The target is a bacterial polymerase beta nucleotidyltransferase domain-containing protein.

Target sequence, possibly a single domain: MQIRERDLKILQAIFSRFASVRRVLLFGSRATGTARRASDIDLAVVAPEMSPSEWTELAEQVEESSIIYRIDLVRLDTLPEGTLKEYILREGIPIYQAGES

Starting antibody Fv, numbered sequentially along each chain: VH: EVQLQESGPSLVKPSQTLSLTCSVTGDSVTYDSWSWIRKFPGNKLEYMGYIDDDGDTYYHPSLKSRISITRDTSKNQHYLQLSSVTTEDTATYYCANSDLYYWGEGTLVTVSA VL: DIVLTQSPATLSVTPGDSVSLSCRASQSVQFQFHWYQQKSHESPRLLIKYIVILESGIPSRFSGSGSGTDFTLSINSVETEDFGMYFCQQSNTLPPTFGGGTKLEIK

Modelled complex:
């Protein structure tokens, strides 16, 4: 997993503010270990009960954080069935789970 | 918001070295990987290479003998050098971040005698 | 290098039409496949990442689909601001490569 410990702690603190977030999975080049460049942090959020307004607030807090890399935040529940969703469910690396503090 | 701006000469003579600067400004983005891409007449895009946040580089194999990408982190600047240019190197040159989300405005470089 | 072949080269439509742009890869690029838009006198703009993920600020009339070697960008009810060039791009295999582009123009 290629996320700096500092950035991981920032993300976990943000996600913990939202009770509707069940877990978050890292995917993309940082999860596969195929790129050493400072790629986007690609995160799939499992939050089937999250409202649209809560999602907007979560995205704003992530964007306003001190993390220097671009964060691509996607909602797993709304991804279409297919290759990407299957990959995330199979190979995604958990970085946050509700109830961890 | 991150902003990228290319700068350098717009006209270069054959056999000379093309040198461009990418200046990065904006919020807290200070540790990213930077790419150079060029667009030829006729809308062909070519990925040229990158420099990573730890200073490692990658270069397109067809350019490897002529290309150098460097950086000055104290100035938030990245540099492209392409040596021994010919008229076939005439293109619009872009800098971009690692995942090609943020792009500079592009600068046209013409190689002409 | 992985060759990306876009078709058609030019697509002439009237605003309100729905269109599909095709991109085929010479070998599998798995999920690391992306779409860009470039309007006249502008820089490329990322529309869709990883086949299906619509980037922030991109209208919902854009969508992506496909897998492996065969990919499609769909625009439902084209608007006048959508005319321009569309490029596919793969990041699965170095060097990253772009397709030759599809020009979307007014009929």
């Amino acid at each position: 997993m290629q996320i700096r410990e500092r950035d991981l702690k920032i993300l976990q603190a943000i996600f913990s503010r939202f009770a509707s977030v069940r877990r978050v999975l890292l995917f993309g080049s940082r999860a596969t270990g195929t790129a050493r460049r400072a790629s986007d942090i690609d995160l799939a959020v499992v939050a089937p009960e999250m409202s649209p307004s809560e999602w907007t607030e979560l995205a704003e807090q992530v964007e306003e954080s001190s993390i220097i890399y671009r964060i691509d935040l996607v909602r797993l529940d709304t991804l279409p069935e297919g290759t990407l969703k299957e990959y995330i469910l199979r190979e995604g690396i958990p970085i946050y789970q509700a109830g961890e503090s | 918001e991150v902003q990228l701006q290319e700068s350098g000469p717009s006209l270069v003579k054959p056999s000379q070295t093309l040198s461009l600067t990418c200046s990065v400004t904006g919020d807290s983005v200070t540790y990213d990987s930077w790419s150079w891409i060029r667009k030829f007449p006729g809308n062909k895009l070519e990925y040229m290479g990158y420099i990573d946040d730890d200073g490692d580089t990658y270069y397109h194999p067809s350019l490897k003998s002529r290309i150098s990408i460097t950086r000055d982190t104290s100035k938030n600047q990245h540099y492209l050098q392409l040596s021994s240019v010919t008229t076939e190197d005439t293109a619009t040159y872009y800098c971009a971040n690692s995942d090609l989300y943020y792009w500079g405005e592009g600068t046209l470089v013409t190689v002409s005698a | 290098d992985i060759v990306l072949t876009q078709s058609p080269a030019t697509l002439s439509v009237t605003p309100g039409d729905s269109v599909s742009l095709s991109c085929r890869a010479s070998q599998s690029v798995q999920f690391q496949f992306h779409w860009y838009q470039q309007k006249s006198h502008e820089s490329p703009r990322l529309l869709i990442k990883y086949i299906v993920i619509l980037e922030s600020g991109i209208p919902s009339r854009f969508s992506g689909s496909g897998s492996g070697t065969d990919f499609t960008l769909s625009i439902n009810s084209v608007e006048t601001e959508d005319f321009g060039m569309y490029f596919c791009q793969q990041s699965n295999t170095l060097p990253p490569t772009f397709g030759g582009g599809t020009k979307l123009e007014i009929k």

All structures and binding effects here are computed, and experiments would be needed to confirm them.

## Heavy-chain D99F

What happens when the CDR-H3 swap D99F puts an aromatic ring in place of an acid?

Prediction: The mutant scores far below the starting design and is dropped. Asp99 rests against target Asp40 and hydrogen-bonds to its backbone, despite their shared charge. With Phe99, the complex has no reliable modelled arrangement, suggesting that a bulky ring suits this polar spot poorly.

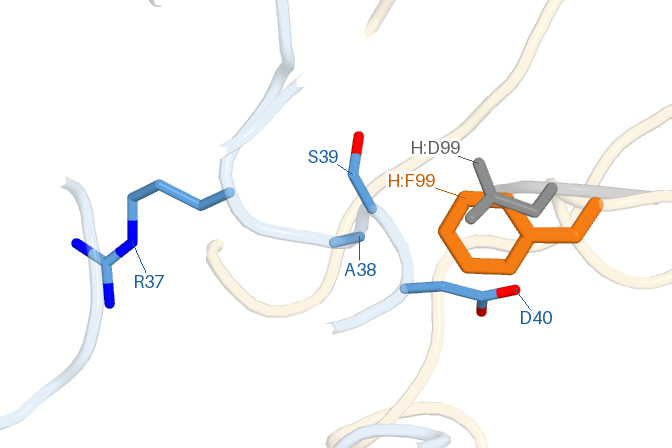
Heavy-chain D99F near target Ser39 and Asp40, with the old side chain gray, the new one orange and target residues blue. Each close-up shows one of several predicted models, with close polar atoms joined by dashes; the text counts only contacts that most of the models share.

## Heavy-chain D99S

How does the smaller, polar swap D99S fare?

Prediction: Predicted affinity is about unchanged, so the starting design remains the current lead. Ser99 only grazes target Asp40 and Arg70. Relief from charge repulsion may offset the lost hydrogen bond.

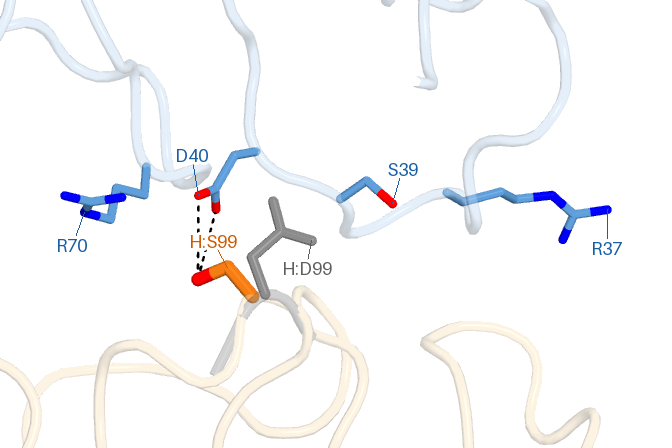
Heavy-chain D99S with target Asp40 and Arg70.

## Light-chain Q30I and Q32L

What if Q30I and Q32L make CDR-L1 more hydrophobic?

Prediction: Predicted binding is weaker, and the pair is set aside. Neither glutamine holds a consistent target contact, yet the mutant cannot be placed on the target with confidence. The contacts do not explain the decline.

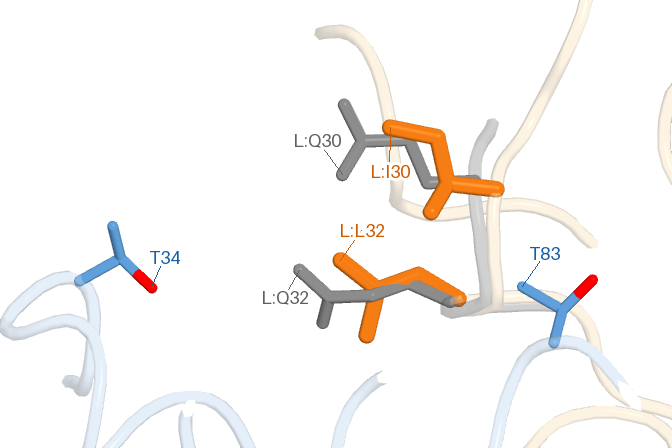
Light-chain Q30I and Q32L with target Thr34 and Thr83.

## Light-chain F31Y

What does F31Y do by adding a hydroxyl to a CDR-L1 ring?

Prediction: Predicted affinity increases, and this mutant becomes the current lead. Phe31 lies against target Gly28, Leu84 and Tyr87. Tyr31 keeps that packing, reaches Phe27 and hydrogen-bonds to the Gly28 backbone. Nearby, light-chain Gln30 meets target Tyr87, light-chain Gln32 hydrogen-bonds to target Thr32, and light-chain Tyr50 touches target Gly28. The hydroxyl probably anchors the ring and helps its neighbours settle.

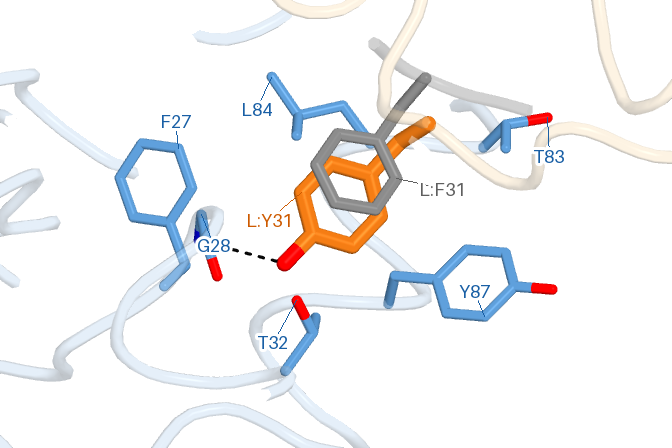
Light-chain F31Y among target Phe27, Gly28, Leu84 and Tyr87.

## Heavy-chain Y101F

What follows when Y101F removes a hydroxyl in CDR-H3?

Prediction: This mutant comes out behind the current lead, so Tyr101 stays. Tyrosine leans on target Arg70, whereas phenylalanine finds no lasting contact. Light-chain Lys49 also loses its salt bridges to target Asp40 and Asp42, although heavy-chain Asp54 gains one to target Arg37. The hydroxyl may help hold the ring in these charged surroundings.

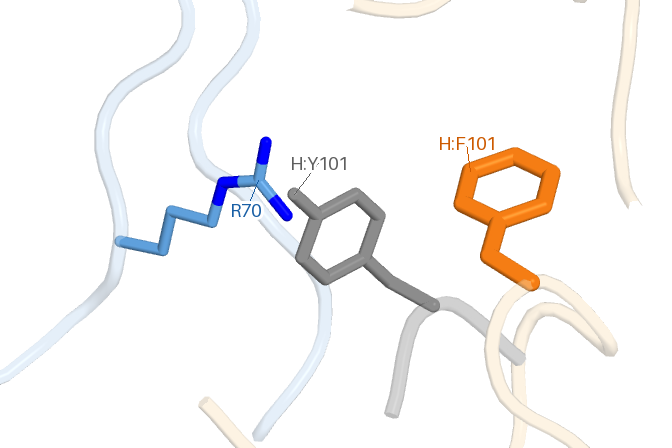
Heavy-chain Y101F beside target Arg70.

## Heavy-chain D99S with the current lead

How does D99S behave now that light-chain Tyr31 is present?

Prediction: It scores about level with the current lead and is not kept. Ser99 trades the aspartate's packing and backbone bond at target Asp40 for hydrogen bonds to Asp40 and Arg70. Heavy-chain Tyr47 gains a hydrogen bond to target Arg36, while light-chain Lys49 loses its salt bridge to Asp40. These exchanges appear to cancel.

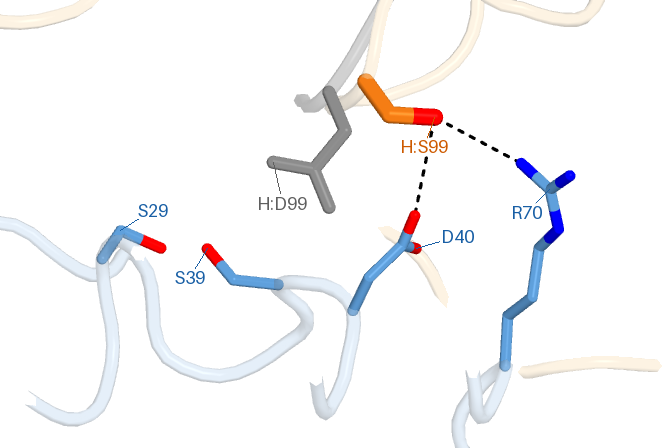
Heavy-chain D99S near target Ser39, Asp40 and Arg70.

## Heavy-chain D53Y with light-chain Q30I and Q32L

What comes of combining heavy-chain D53Y, in CDR-H2, with light-chain Q30I and Q32L?

Prediction: Predicted affinity decreases, and the current lead stands. Heavy-chain Tyr53 keeps the aspartate's contact with target Arg37 but loses Ala38. Light-chain Ile30 meets target Tyr87 as glutamine does, while Leu32 gives up the hydrogen bond to target Thr32 and merely skims that region. Either loss could matter, but this mutant cannot separate them.

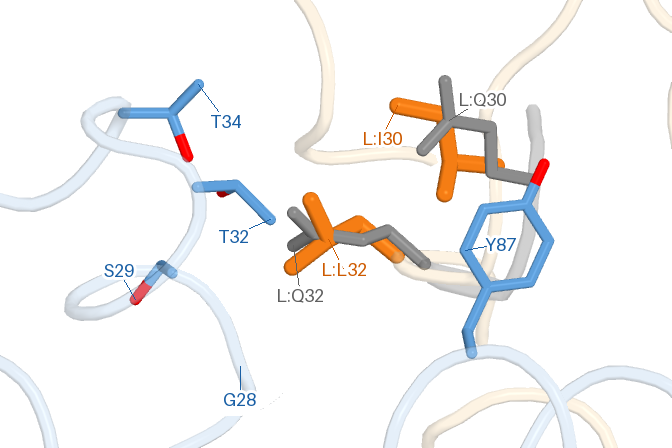
Light-chain Q30I and Q32L with target Ser29, Thr32 and Tyr87.

## Heavy-chain Y31R and D99S with light-chain T93S

How do heavy-chain Y31R and D99S work alongside light-chain T93S?

Prediction: The combination scores below the current lead and is discarded. In CDR-H1, Arg31 contacts target Ile68 as tyrosine does. Heavy-chain Ser99 hardly reaches target Asp40, and light-chain position 93, in CDR-L3, has no regular contact with either side chain. Heavy-chain Asp54 gains a salt bridge to target Arg37. Since D99S alone is neutral, a charged arginine beside hydrophobic Ile68 is a plausible but unproven cause.

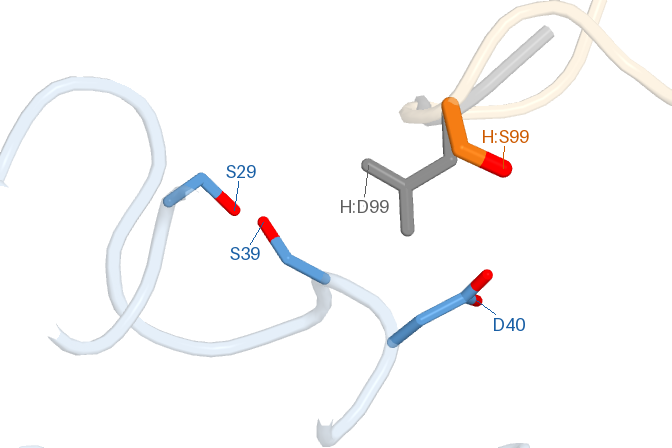
Heavy-chain D99S near target Ser39 and Asp40.

## Heavy-chain D53Y

What does D53Y do on its own?

Prediction: Binding is predicted to be weaker, so Asp53 is retained. Tyrosine again touches target Arg37 but not Ala38. Heavy-chain Asp54 gains a salt bridge to Arg37, while light-chain Gln32 loses its hydrogen bond to target Thr32. A compact acid seems to suit this arginine-bearing loop better, and D53Y could account for the earlier decline alongside light-chain Q30I and Q32L.

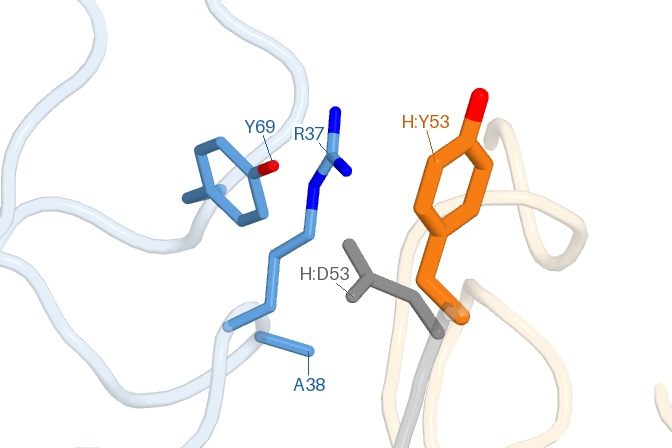
Heavy-chain D53Y with target Arg37, Ala38 and Tyr69.

## Light-chain E55L

What is the effect of removing a CDR-L2 charge with E55L?

Prediction: There is little change in predicted affinity, and the swap is not adopted. Glu55 forms a salt bridge with target Arg70 but also sits near negatively charged Asp72. Leu55 keeps no contact, so attraction and repulsion may disappear in roughly equal measure.

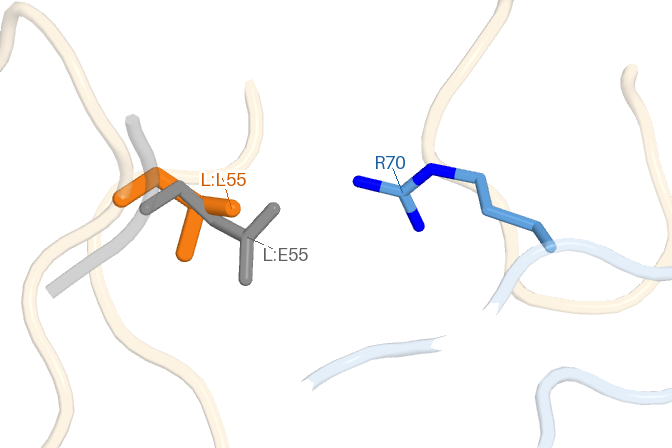
Light-chain E55L near target Arg70.

## Heavy-chain S98G with light-chain Q32L

What happens when heavy-chain S98G, in CDR-H3, accompanies light-chain Q32L?

Prediction: The pair comes out ahead, and both swaps enter the current lead. Heavy-chain Ser98 only brushes target Ala38 and Ser39, whereas Gly98 hydrogen-bonds through its backbone to Arg36, perhaps helped by glycine's flexibility. Light-chain Leu32 exchanges the hydrogen bond to target Thr32 for packing against Ser29, and light-chain Tyr31 now touches Thr32. The gain comes despite light-chain Lys49 losing its salt bridges to target Asp40 and Asp42. Neither swap is tested alone, so credit belongs to the pair.

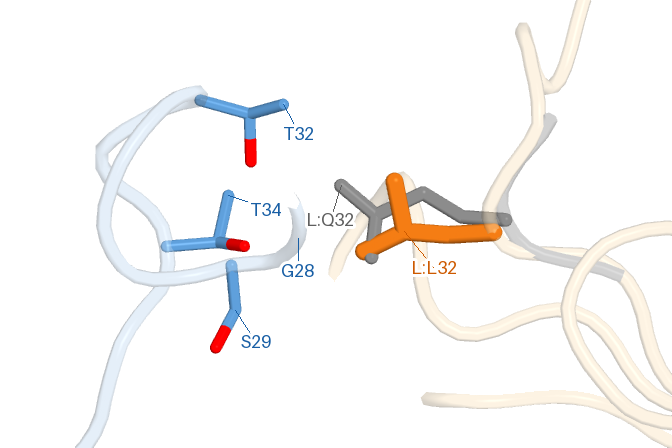
Light-chain Q32L with target Gly28, Ser29 and Thr32.

## Heavy-chain D52T with light-chain Q30D

What if heavy-chain D52T removes an acid from CDR-H2 while light-chain Q30D adds one to CDR-L1?

Prediction: Predicted affinity decreases sharply, and neither swap is kept. Heavy-chain Asp52 nestles against target Arg36 and Arg37 and hydrogen-bonds to the backbone of Arg37 and Ala38. Thr52 scarcely reaches the arginines. Heavy-chain Ser33 also loses its bond to Arg36, and Asp53 its packing and salt bridge with Arg37. Light-chain Asp30 keeps contact with target Tyr87 and adds a hydrogen bond, but lies near the like-charged Glu91. Both the loosened network and the repulsion may contribute.

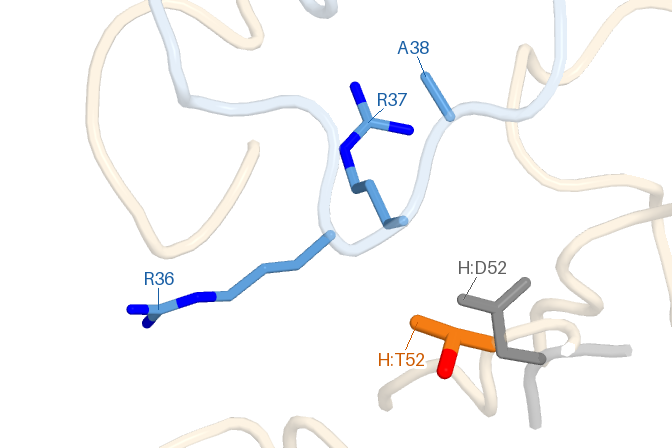
Heavy-chain D52T beside target Arg36, Arg37 and Ala38.

## Heavy-chain Y31V and D32Y with light-chain S91N

How does the design respond to heavy-chain Y31V and D32Y, in CDR-H1, plus light-chain S91N, in CDR-L3?

Prediction: Predicted binding is stronger, and all three swaps join the current lead. Heavy-chain Val31 preserves the tyrosine's contact with target Ile68, adds a hydrogen bond between their backbones and reaches Tyr69. Heavy-chain Thr30 now settles against target Tyr69 and Arg70.

Heavy-chain Tyr32 forfeits the aspartate's salt bridge to Arg70 and only grazes target Ala38, while light-chain Lys49 sits near the like-charged Arg70. Light-chain position 91 makes marginal contact with target Thr34 before and after. A closer fit of CDR-H1 may outweigh the electrostatic costs, though no swap is isolated.

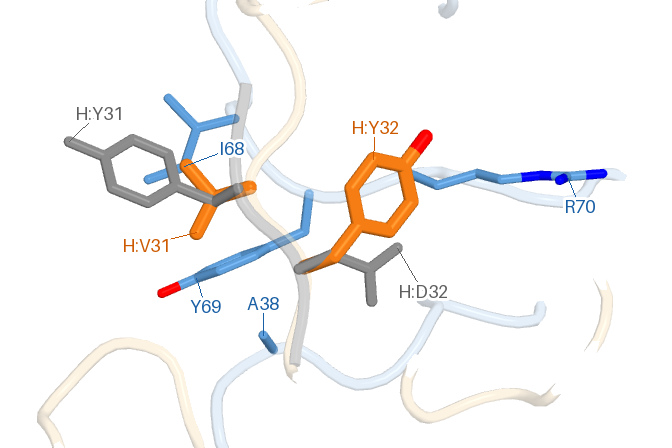
Heavy-chain Y31V and D32Y with target Ala38, Ile68, Tyr69 and Arg70.

## Heavy-chain Y50L with light-chain Q30V and Y31V

What results from the aliphatic swaps heavy-chain Y50L and light-chain Q30V and Y31V?

Prediction: The mutant falls far behind the current lead and goes no further. Light-chain Val31 still touches target Leu84 and Tyr87 but loses Phe27, Gly28 and Thr32, along with the hydrogen bond to the Gly28 backbone. Light-chain Val30 keeps contact with Tyr87. Heavy-chain Leu50, in CDR-H2, still meets target Arg36, yet heavy-chain Ser33, Gly98 and Asp99 lose their polar links to it. The smaller side chains probably leave both patches less well supported.

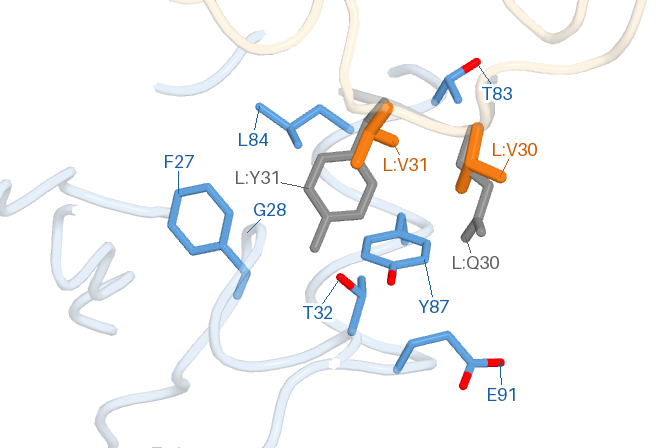
Light-chain Q30V and Y31V with target Phe27, Gly28, Leu84 and Tyr87.

## Light-chain Q30G

What happens when Q30G removes this CDR-L1 side chain entirely?

Prediction: Predicted binding is much the same, and Gln30 stays. Glycine retains only a trace of the contact with target Tyr87. Light-chain Leu32 shifts from target Ser29 to Gly28, and light-chain Val52 loses touch with target Pro80. The glutamine's packing appears to contribute little.

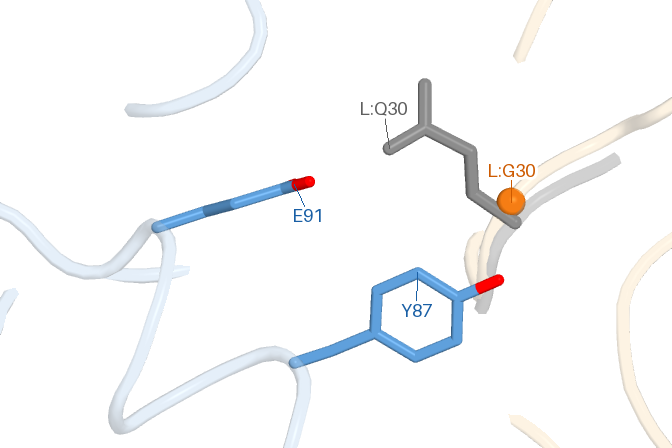
Light-chain Q30G near target Tyr87 and Glu91.

## Heavy-chain T30A and Y102K with light-chain Y31E

How do heavy-chain T30A and Y102K fare together with light-chain Y31E?

Prediction: They score far below the current lead and are left out. Heavy-chain Thr30 normally rests on target Tyr69 and Arg70, while Tyr102 in CDR-H3 has no persistent contact. Light-chain Tyr31 spans target Phe27, Gly28, Thr32, Leu84 and Tyr87. The mutant has no dependable modelled placement, so its contacts cannot be read. Putting glutamate into that largely hydrophobic patch is a likely cause, but the other swaps may share the blame.

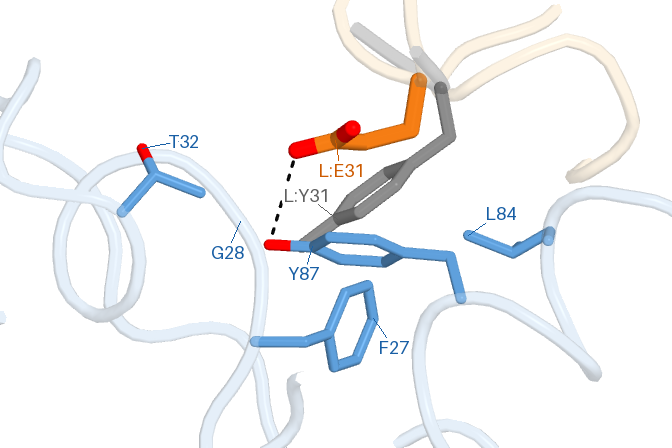
Light-chain Y31E with target Phe27, Gly28, Thr32, Leu84 and Tyr87.

## Heavy-chain S33W and D54Y

What do the aromatic swaps S33W, in CDR-H1, and D54Y, in CDR-H2, bring?

Prediction: Predicted affinity decreases, leaving the current lead in place. Trp33 replaces serine's hydrogen bond to target Arg36 with packing across Arg36, Ala38 and Ser39. Tyr54 keeps contact with target Arg37 and adds a hydrogen bond. Heavy-chain Asp52 and Asp56 gain salt bridges to Arg36, but Asp52 loses its packing on Arg37 and its bonds to the Arg37 and Ala38 backbone. The added bulk may displace Asp52, at a cost the new contacts cannot repay.

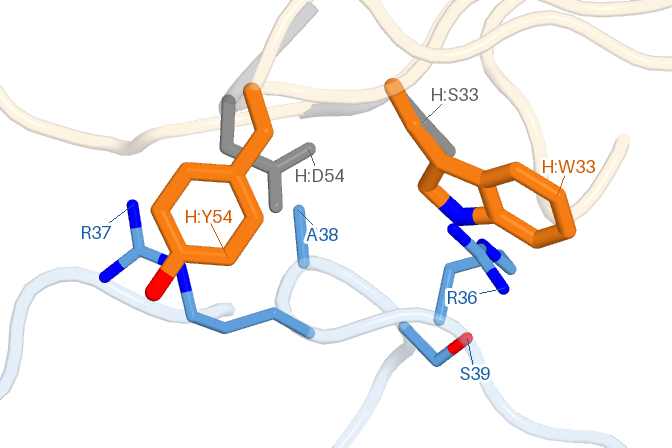
Heavy-chain S33W and D54Y with target Arg36, Arg37, Ala38 and Ser39.

## The final design and what the target favors

The best design carries heavy-chain Y31V, D32Y and S98G with light-chain F31Y, Q32L and S91N. Its predicted binding is far stronger than that of the starting design, and its interface is modelled with confidence.

Final sequence: VH: EVQLQESGPSLVKPSQTLSLTCSVTGDSVTVYSWSWIRKFPGNKLEYMGYIDDDGDTYYHPSLKSRISITRDTSKNQHYLQLSSVTTEDTATYYCANGDLYYWGEGTLVTVSA VL: DIVLTQSPATLSVTPGDSVSLSCRASQSVQYLFHWYQQKSHESPRLLIKYIVILESGIPSRFSGSGSGTDFTLSINSVETEDFGMYFCQQNNTLPPTFGGGTKLEIK

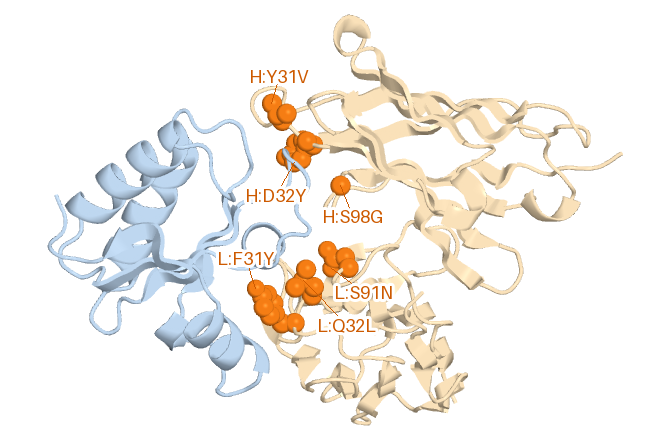
The whole final complex, with the target pale blue, the binder pale orange and side chains that differ from the start shown as orange spheres.

On the light chain, the predictions favor tyrosine at position 31, where it covers target Phe27, Leu84 and Tyr87 and bonds to the Gly28 backbone. Light-chain Tyr50, Val52 and Ile53 extend this hydrophobic contact, though alternatives are untested. Light-chain Gln30 and Glu55 appear less important.

Around target Arg36, Arg37 and Ala38, the predictions favor compact, mostly polar heavy-chain residues: Ser33, Asp52, Asp53 and Gly98. Near target Asp40 and Arg70, they favor tyrosine at heavy-chain 101 and aspartate or serine at 99. Heavy-chain Thr30 and Val31 supply a close fit along target Ile68 and Tyr69, although Val31, like Gly98, is supported only in combination.

The predictions argue against aromatic rings at heavy-chain 53 or 99 and against removing the Tyr101 hydroxyl. Combined swaps also caution against shrinking or charging light-chain Tyr31, placing an acid near target Glu91, or disturbing the bonds from heavy-chain Asp52 to the target backbone.